# Reading a nanobody interface with an archaeal toxin, one mutation at a time

Let's begin with the surface that the binder covered. It belonged to an archaeal toxin of the RelE/ParE family, from a type II toxin-antitoxin system, and it ran across a strand near the start of the chain, another strand from much later in the sequence, and the helices beside them. Charged and hydrophobic side chains lay close together there.

Here is the target: MFEFDLSDKFRKTLIKLSKKDPIIARAINRKIKEIINRSEEEIHIYKNLMHGLKNLKRVHITEWLIMTFEVDLENKIILFTNIASRDDVYKRK

And here is the starting binder, a nanobody of 115 residues: QVQLVESGGALVQPGGSLRLSCAASGFTVSGRLARWYRQAPGKEREWVAGMDGLWGEASYEDSVKGRFTISRDDARNTVYLQMNSLKPEDTAVYYCNVYYGRHYWGQGTQVTVSS

A model of the two together, with the target as the first chain:
């Protein structure tokens, strides 16, 4: 099992969503629990956000909403970095 | 300048209590993952306790459950470890760790439990 933290950006977005769309906020919290309860072997099932970014992972919250996180296996910590639409996450700018 | 400074370590008798403090400066610990580790002479550093920044839920190494309590005081920007029913095997240097984009470590505070 992993300990975890949230980036400032993630925290701000989650607070906003908790007021605006509690159903989505609960889904995010459930997914956080699911992810931190994975074993070190199981955590590799999650897809990388980009090729070559081995420790930066992504999952879908909905068909259009993605949550990203970084895995620090040495310290057994996960940092949840962002919640954004698919388009925003994959920007090429 | 980012700093963590532990204090409160002392020599105590078995069965005694201590409260360790980890005062942070240069960043806020509110809403962050906070952890305590310890290292006995000749041994590897081991995790003791942690508290998440989202739900405030605490977790503990099995050998300290029921005896140690991690907490934080956002107003003082400080993380605590309350240690009760101390045993000789709790003798170690205790370190706090706060994660904020990277790991920040204090210098450690010595706890010695001996009759």
């Amino acid at each position: 099992m992993f300990e975890f933290d949230l980036s400032d950006k993630f925290r701000k977005t989650l607070i906003k969503l908790s007021k605006k769309d509690p159903i989505i906020a609960r889904a995010i919290n459930r997914k956080i629990k699911e992810i931190i309860n994975r074993s070190e072997e199981e955590i590799h099932i999650y897809k990388n956000l980009m090729h070559g970014l081995k420790n930066l992972k992504r999952v879908h919250i909905t068909e259009w909403l993605i949550m990203t996180f970084e895995v620090d296996l040495e310290n057994k910590i996960i940092l949840f970095t962002n919640i954004a639409s698919r388009d925003d996450v994959y920007k090429r700018k | 300048q980012v700093q963590l400074v532990e204090s409160g370590g002392a020599l105590v008798q078995p069965g005694g209590s201590l409260r360790l403090s980890c005062a942070a400066s240069g960043f806020t610990v509110s809403g962050r993952l906070a952890r305590w580790y310890r290292q006995a002479p000749g041994k590897e550093r081991e995790w003791v306790a942690g508290m998440d920044g989202l739900w405030g839920e605490a977790s503990y190494e099995d050998s300290v459950k029921g005896r140690f309590t991690i907490s934080r005081d956002d107003a003082r920007n400080t993380v605590y470890l309350q240690m009760n029913s101390l045993k000789p095997e709790d003798t170690a240097v205790y370190y706090c760790n706060v994660y904020y984009g990277r790991h920040y470590w204090g210098q450690g505070t010595q706890v010695t439990v001996s009759s």

Every structure and outcome you will meet was computed, and none was measured at the bench. Residues are numbered sequentially along each chain, without an antibody numbering scheme.

In the starting model, the binder's CDR1 loop met the toxin's early strand, with Arg32 and Arg35 pairing with acidic residues and Leu33 lying against the strand. CDR2 gathered around the toxin's Phe4, while CDR3 reached its Asn75, Ile77 and Leu79. Each mutant was made from the best design so far, which I'll call the template, and was compared with it.

## Ser59 to Gly

Changing Ser59 to Gly, in the binder's CDR2, was predicted to weaken binding, and the starting design remained the template. The serine had only grazed the toxin's Glu3, yet the mutant could not be placed on the target with confidence. So faint a contact hardly explains the result, though glycine may have loosened the local backbone.

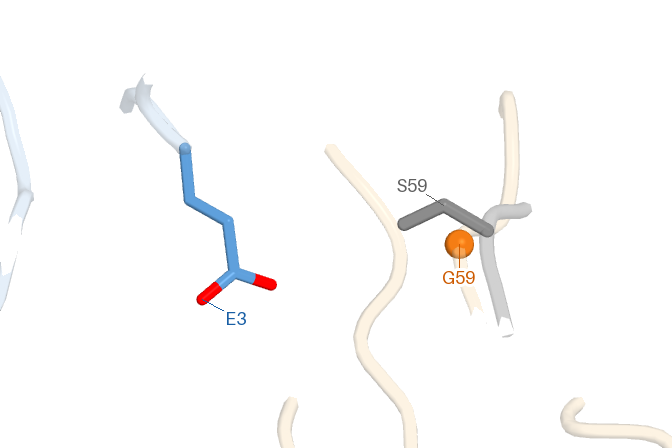
Ser59 to Gly beside target Glu3, with the old side chain in gray, the new residue in orange and the target's residues in blue. Each close-up shows one of several predicted models, with close polar atoms joined by dashes; only those that persist from model to model count as bonds in the text.

## Asp52 to Ile

Predicted binding was reduced when Asp52, also in CDR2, became Ile, so the mutation was dropped. The aspartate had rested against the toxin's Phe4. You might expect a hydrophobic side chain to suit that ring, but the mutant had no reliable binding geometry. Perhaps the aspartate did something beyond packing, such as shaping its own loop.

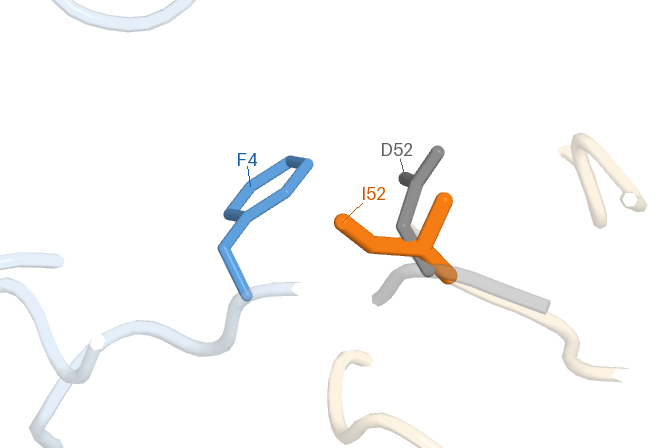
Asp52 to Ile near target Phe4, with the mutant laid onto the template's pose.

## His103 to Leu

In CDR3, His103 to Leu was predicted to strengthen binding, and this mutant became the template. The histidine had packed against the toxin's Asn75 and Ile77 and hydrogen-bonded to Asn75. Leucine kept the packing and gave up the bond, and the binder's Tyr100 also lost its hydrogen bond to target Asp8. A plausible reading is that a nonpolar side chain suited the neighborhood of Ile77 well enough to outweigh those losses.

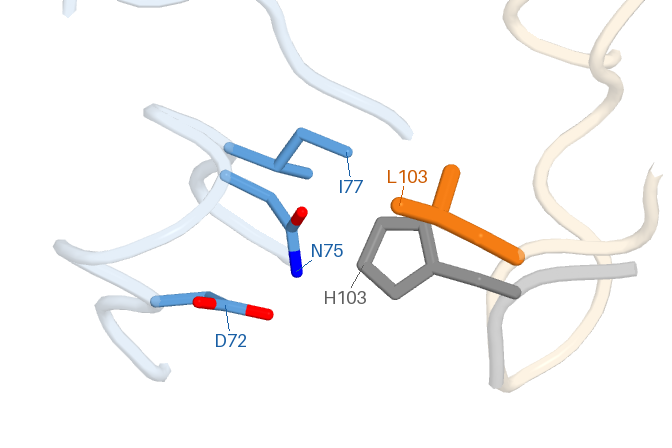
His103 to Leu with target Asp72, Asn75 and Ile77.

## Gly31 to Tyr

Gly31 to Tyr, in CDR1, was predicted to be strongly deleterious and was not kept. The glycine had used its backbone to hydrogen-bond with the toxin's Arg11. With tyrosine there, the arrangement of the complex became uncertain, possibly because a bulky ring was hard to accommodate at this point in the loop.

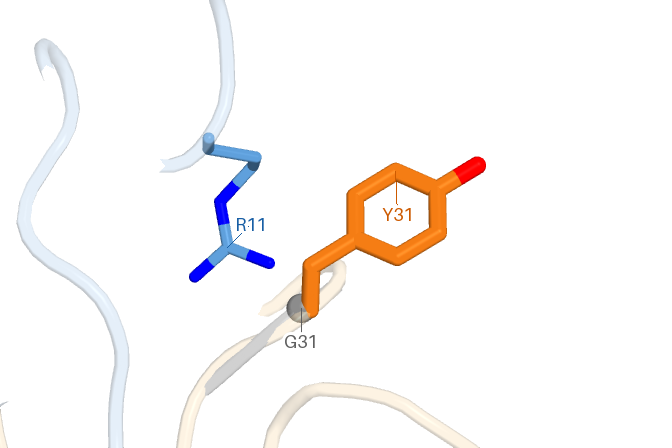
Gly31 to Tyr beside target Arg11.

## Leu54 to Tyr

Replacing Leu54 with Tyr in CDR2 improved predicted binding, and the mutation joined Leu103 in the template. Leucine had been touching the toxin's Phe4, Leu6 and Leu14. Tyrosine held on to all of these and also reached Asn29, packing against it and forming a hydrogen bond. That chemistry seems well matched to the site, with a ring for the hydrophobic patch and a hydroxyl for its polar rim.

Other binder residues adjusted too. Arg35 gained a hydrogen bond to the backbone of target Lys76, and Trp47 gained packing against target Glu3. Meanwhile Leu33 lost contact with target Asp5, and Trp55 gave up its own hydrogen bond to Asn29.

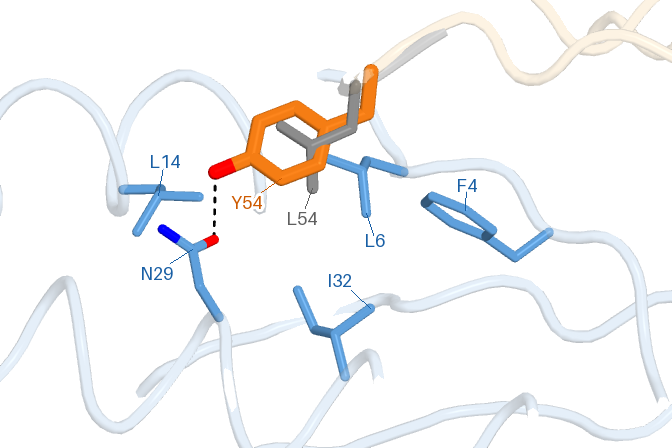
Leu54 to Tyr among target Phe4, Leu6, Leu14, Asn29 and Ile32.

## Leu33 to Lys

Back in CDR1, Leu33 to Lys was predicted to impair binding severely, and the template stood. Leucine had nestled against the toxin's Glu3, Phe4 and Ile77, whereas the lysine mutant found no convincing fit. A positive charge might look attractive near Glu3, but this position probably needed compact nonpolar packing, and burying a charge is costly.

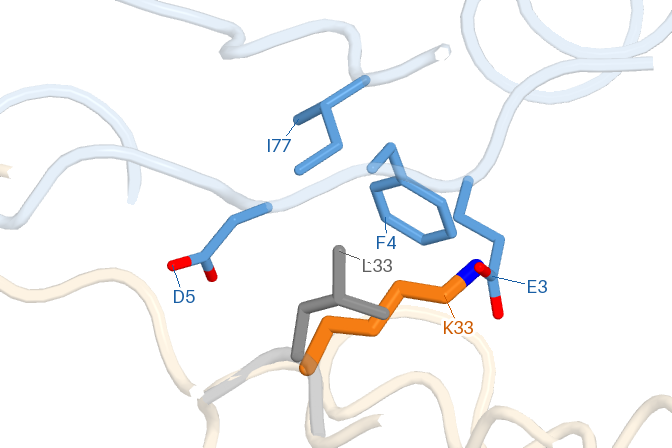
Leu33 to Lys, laid onto the template's pose, with target Glu3, Phe4, Asp5 and Ile77.

## Gly31 to Glu

Predicted binding was essentially unchanged by Gly31 to Glu, so the template kept its glycine. The backbone hydrogen bond to the toxin's Arg11 survived, and the new side chain lay against that arginine, although the opposite charges formed no salt bridge. This CDR1 position could evidently accept a side chain, at least a flexible one.

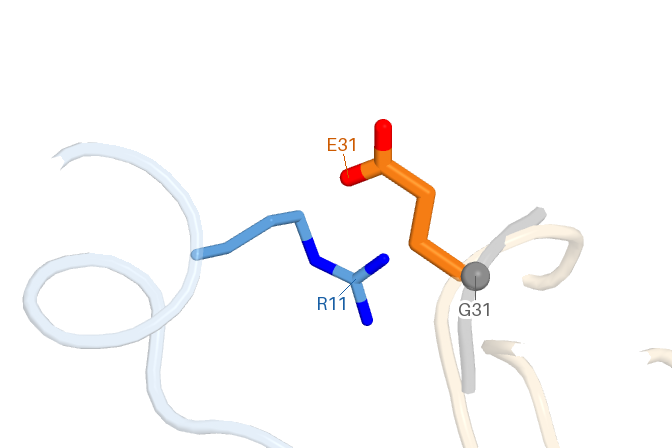
Gly31 to Glu beside target Arg11.

## Gly31 to Val

At the same position, Gly31 to Val was predicted to weaken binding greatly and was set aside. The backbone hydrogen bond to target Arg11 was still there, so the contacts don't explain the drop. One possibility is that the loop tolerated an unbranched stretch like glutamate's, but was strained by valine's branch near the backbone or by tyrosine's ring.

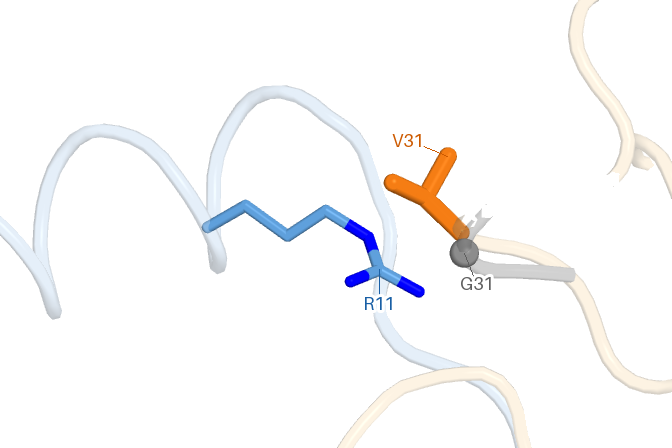
Gly31 to Val beside target Arg11.

## Asp52 to Lys

Reversing a CDR2 charge, Asp52 to Lys, sharply reduced predicted binding, and the template was left alone. Where aspartate had leaned on the toxin's Phe4, lysine left the binder without a dependable placement. Its length or its positive charge could have disturbed the loop, and this mutant cannot separate the two.

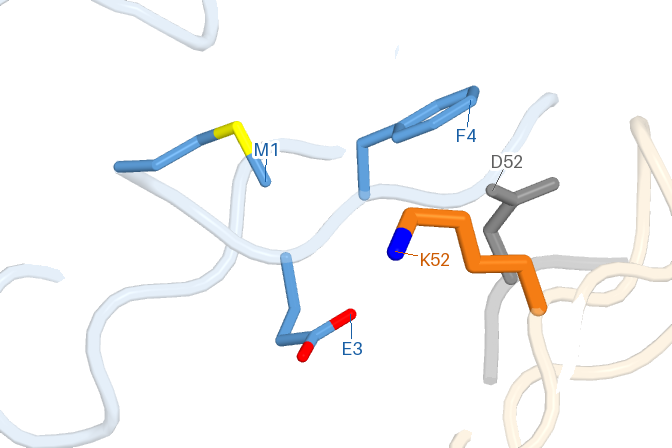
Asp52 to Lys with target Met1, Glu3 and Phe4.

## Glu57 to Thr

Glu57 to Thr, further along CDR2, was predicted to be beneficial and was carried forward with Tyr54 and Leu103. Notice what was traded. The glutamate had formed a salt bridge with the toxin's Lys33, and the threonine made no lasting contact with the target at all. The contacts offer no reason for the gain. Exposed salt bridges are often worth little, and threonine may have better suited the local backbone.

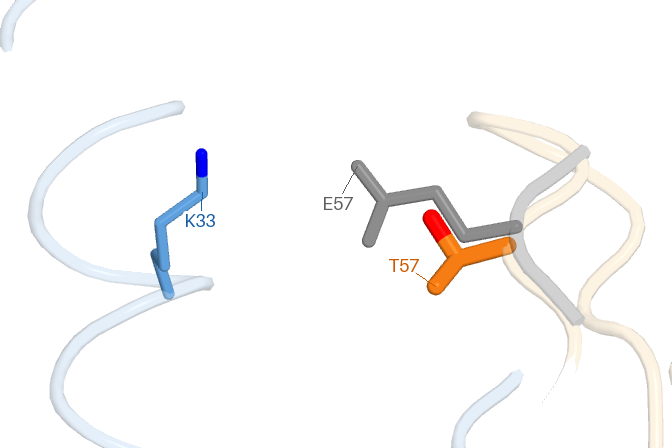
Glu57 to Thr near target Lys33.

## Trp55 to Met

With Trp55 changed to Met, predicted binding was reduced, so tryptophan stayed in CDR2. Its broad ring had covered the toxin's Phe4 along with Asn29, Ile32 and Lys33 on the adjacent helix. Methionine lost Asn29 while retaining the rest, which suggests that the slimmer side chain filled this space less completely.

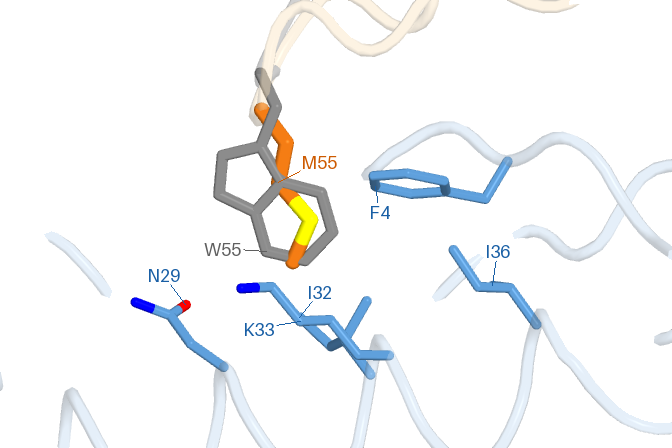
Trp55 to Met among target Phe4, Asn29, Ile32, Lys33 and Ile36.

## Asp52 to Ala

Trimming Asp52 to Ala was predicted to impair binding heavily, and the mutant was discarded. Aspartate's contact with target Phe4 gave way to an uncertain complex. Because alanine is small, crowding could hardly be the whole problem at this position. More likely the aspartate itself supplied something that CDR2 needed.

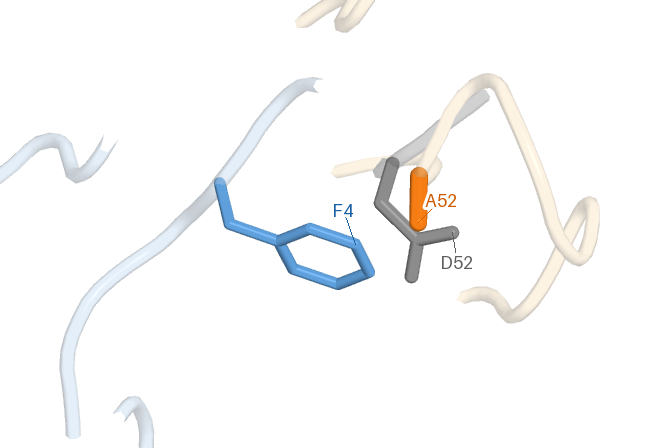
Asp52 to Ala near target Phe4.

## Arg35 to Tyr

A large reduction in predicted binding followed Arg35 to Tyr, and the template retained its CDR1 arginine. That residue had formed a salt bridge with the toxin's Glu3, packed against Glu3 and Ile77, and hydrogen-bonded to the backbone of Asn75 and Lys76. The tyrosine mutant did not settle into a trustworthy pose. Lacking arginine's charge and its spread of hydrogen-bond donors, tyrosine presumably could not tie those parts of the target together.

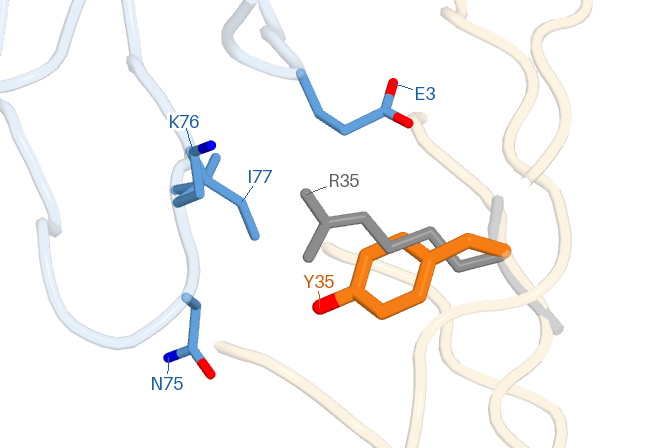
Arg35 to Tyr with target Glu3, Asn75, Lys76 and Ile77.

## Asp52 to Asn

Asp52 to Asn was predicted to weaken binding and was not adopted. Asparagine has nearly the shape of aspartate, and it preserved the packing against the toxin's Phe4, so lost packing was not the explanation. Taken with isoleucine, lysine and alanine, it suggests that a small polar shape helped maintain the pose and that the negative charge added something further.

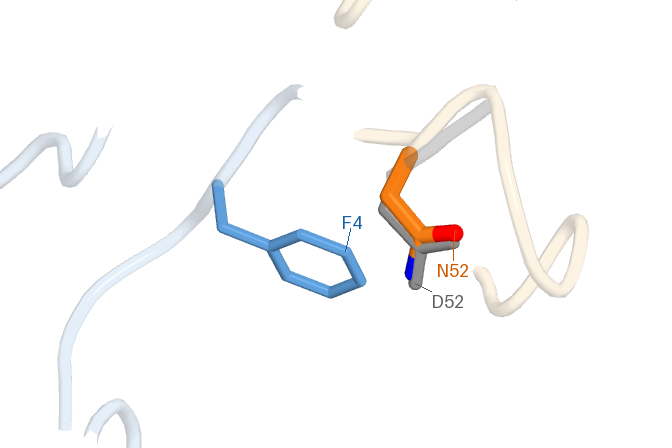
Asp52 to Asn near target Phe4.

## Leu33 to Pro

The CDR1 mutation Leu33 to Pro was predicted to be highly deleterious, and leucine stayed. In place of its packing against target Glu3, Phe4 and Ile77, there was no well-defined interface to inspect. Proline has less reach, restricts the backbone and lacks an amide hydrogen, so it may have damaged both the packing and the local fold.

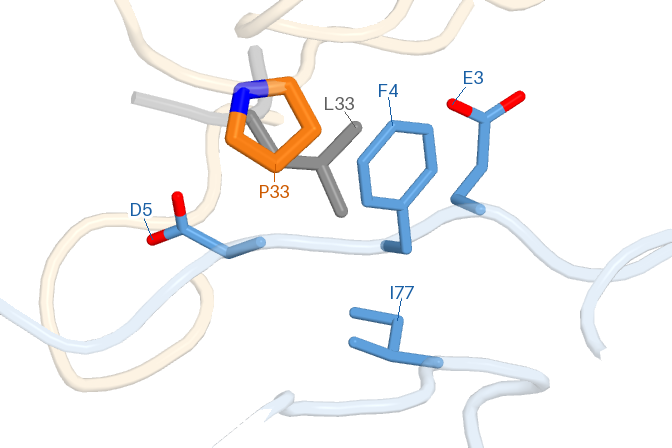
Leu33 to Pro with target Glu3, Phe4, Asp5 and Ile77.

## Tyr99 to Phe

Removing a hydroxyl in CDR3, Tyr99 to Phe, was predicted to impair binding, so the template did not change. The ring still met the toxin's Asp5 and Leu79 but no longer touched Ile77. Elsewhere, the binder's Ser59 lost a hydrogen bond that it had by then formed with target Glu3. The hydroxyl may have extended or positioned the ring, even without a hydrogen bond of its own to the target.

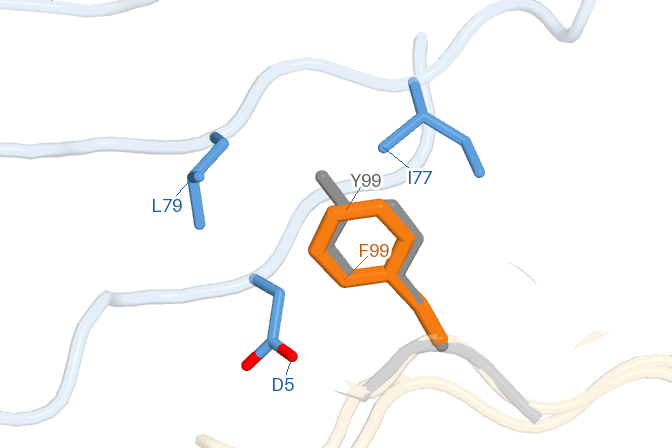
Tyr99 to Phe with target Asp5, Ile77 and Leu79.

## Ser59 to His

Ser59 to His was predicted to improve binding, and this CDR2 mutation entered the template. Serine's hydrogen bond to the toxin's Glu3 was replaced by packing against Met1, at the very start of the target chain. Recall that glycine here had reduced predicted binding. The larger histidine seems to have reached a useful surface that the smaller residues could not.

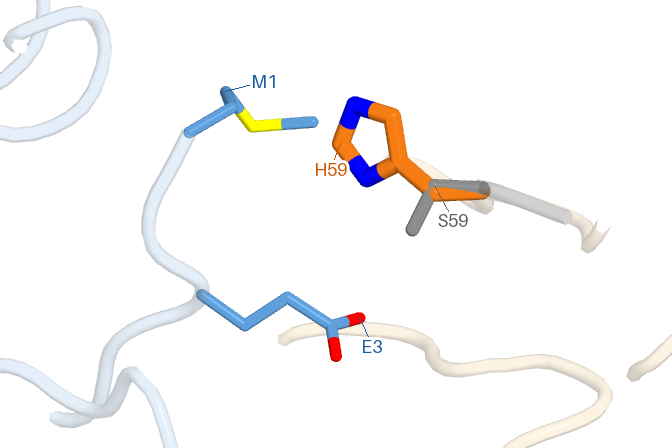
Ser59 to His with target Met1 and Glu3.

## Tyr100 to Leu

In CDR3, Tyr100 to Leu was predicted to be neutral, and tyrosine was retained. By this stage it only brushed the toxin's Asp8, and leucine had no persistent contact with the target. The binder's Leu33 regained its packing against target Asp5, with no evident net benefit. Position 100 appeared to contribute little in this template.

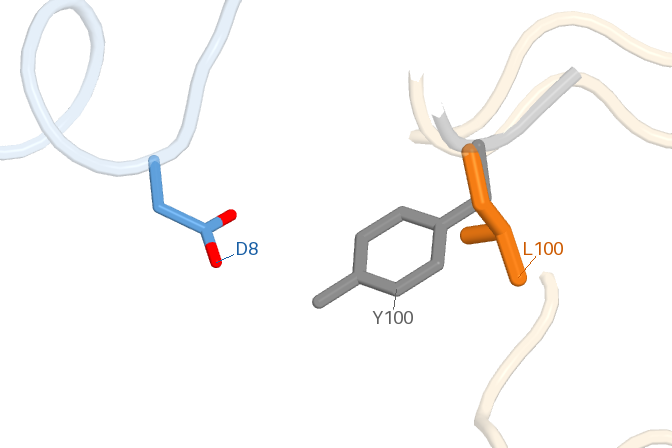
Tyr100 to Leu near target Asp8.

## The resulting design

The best design overall carried Leu54 to Tyr, Glu57 to Thr, Ser59 to His and His103 to Leu. Its predicted binding was greatly improved over the start, and its interface was modelled with confidence.

Here is its sequence: QVQLVESGGALVQPGGSLRLSCAASGFTVSGRLARWYRQAPGKEREWVAGMDGYWGTAHYEDSVKGRFTISRDDARNTVYLQMNSLKPEDTAVYYCNVYYGRLYWGQGTQVTVSS

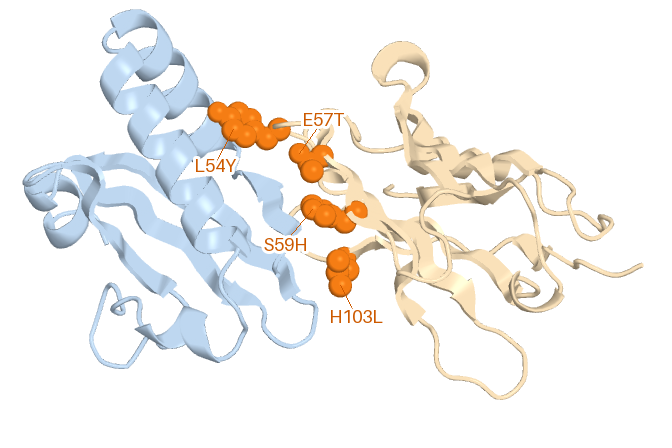
The whole final complex, with the target in pale blue, the binder in pale orange and the side chains that differ from the start as orange spheres.

## What this target wants from a binder

So what did the predictions favor? Along the toxin's strands, they favored an arginine at binder position 35, pairing with target Glu3 and bonding to the backbone of Asn75 and Lys76, and a nonpolar leucine at position 33. The binder's Arg32 paired with target Asp5 and Asp8, and its framework Trp47 bonded to target Glu3, though neither was tested by mutation.

Around the toxin's Phe4 and the neighboring helices, they favored large aromatic side chains, the binder's Tyr54 and Trp55, supported by an aspartate at 52. Elsewhere in the binder, they preferred tyrosine to phenylalanine at 99, leucine at 103 beside target Asn75, histidine at 59 against target Met1, and threonine at 57.

They argued against lysine or proline at binder position 33, tyrosine at 35, valine or tyrosine at 31, methionine at 55, glycine at 59, and every replacement tried for Asp52. They also gave no reason to protect every polar contact, since those at 57, 59 and 103 were surrendered as predicted binding improved. The favored binder kept its arginine anchor on the strands and fitted closely around the toxin's hydrophobic patch.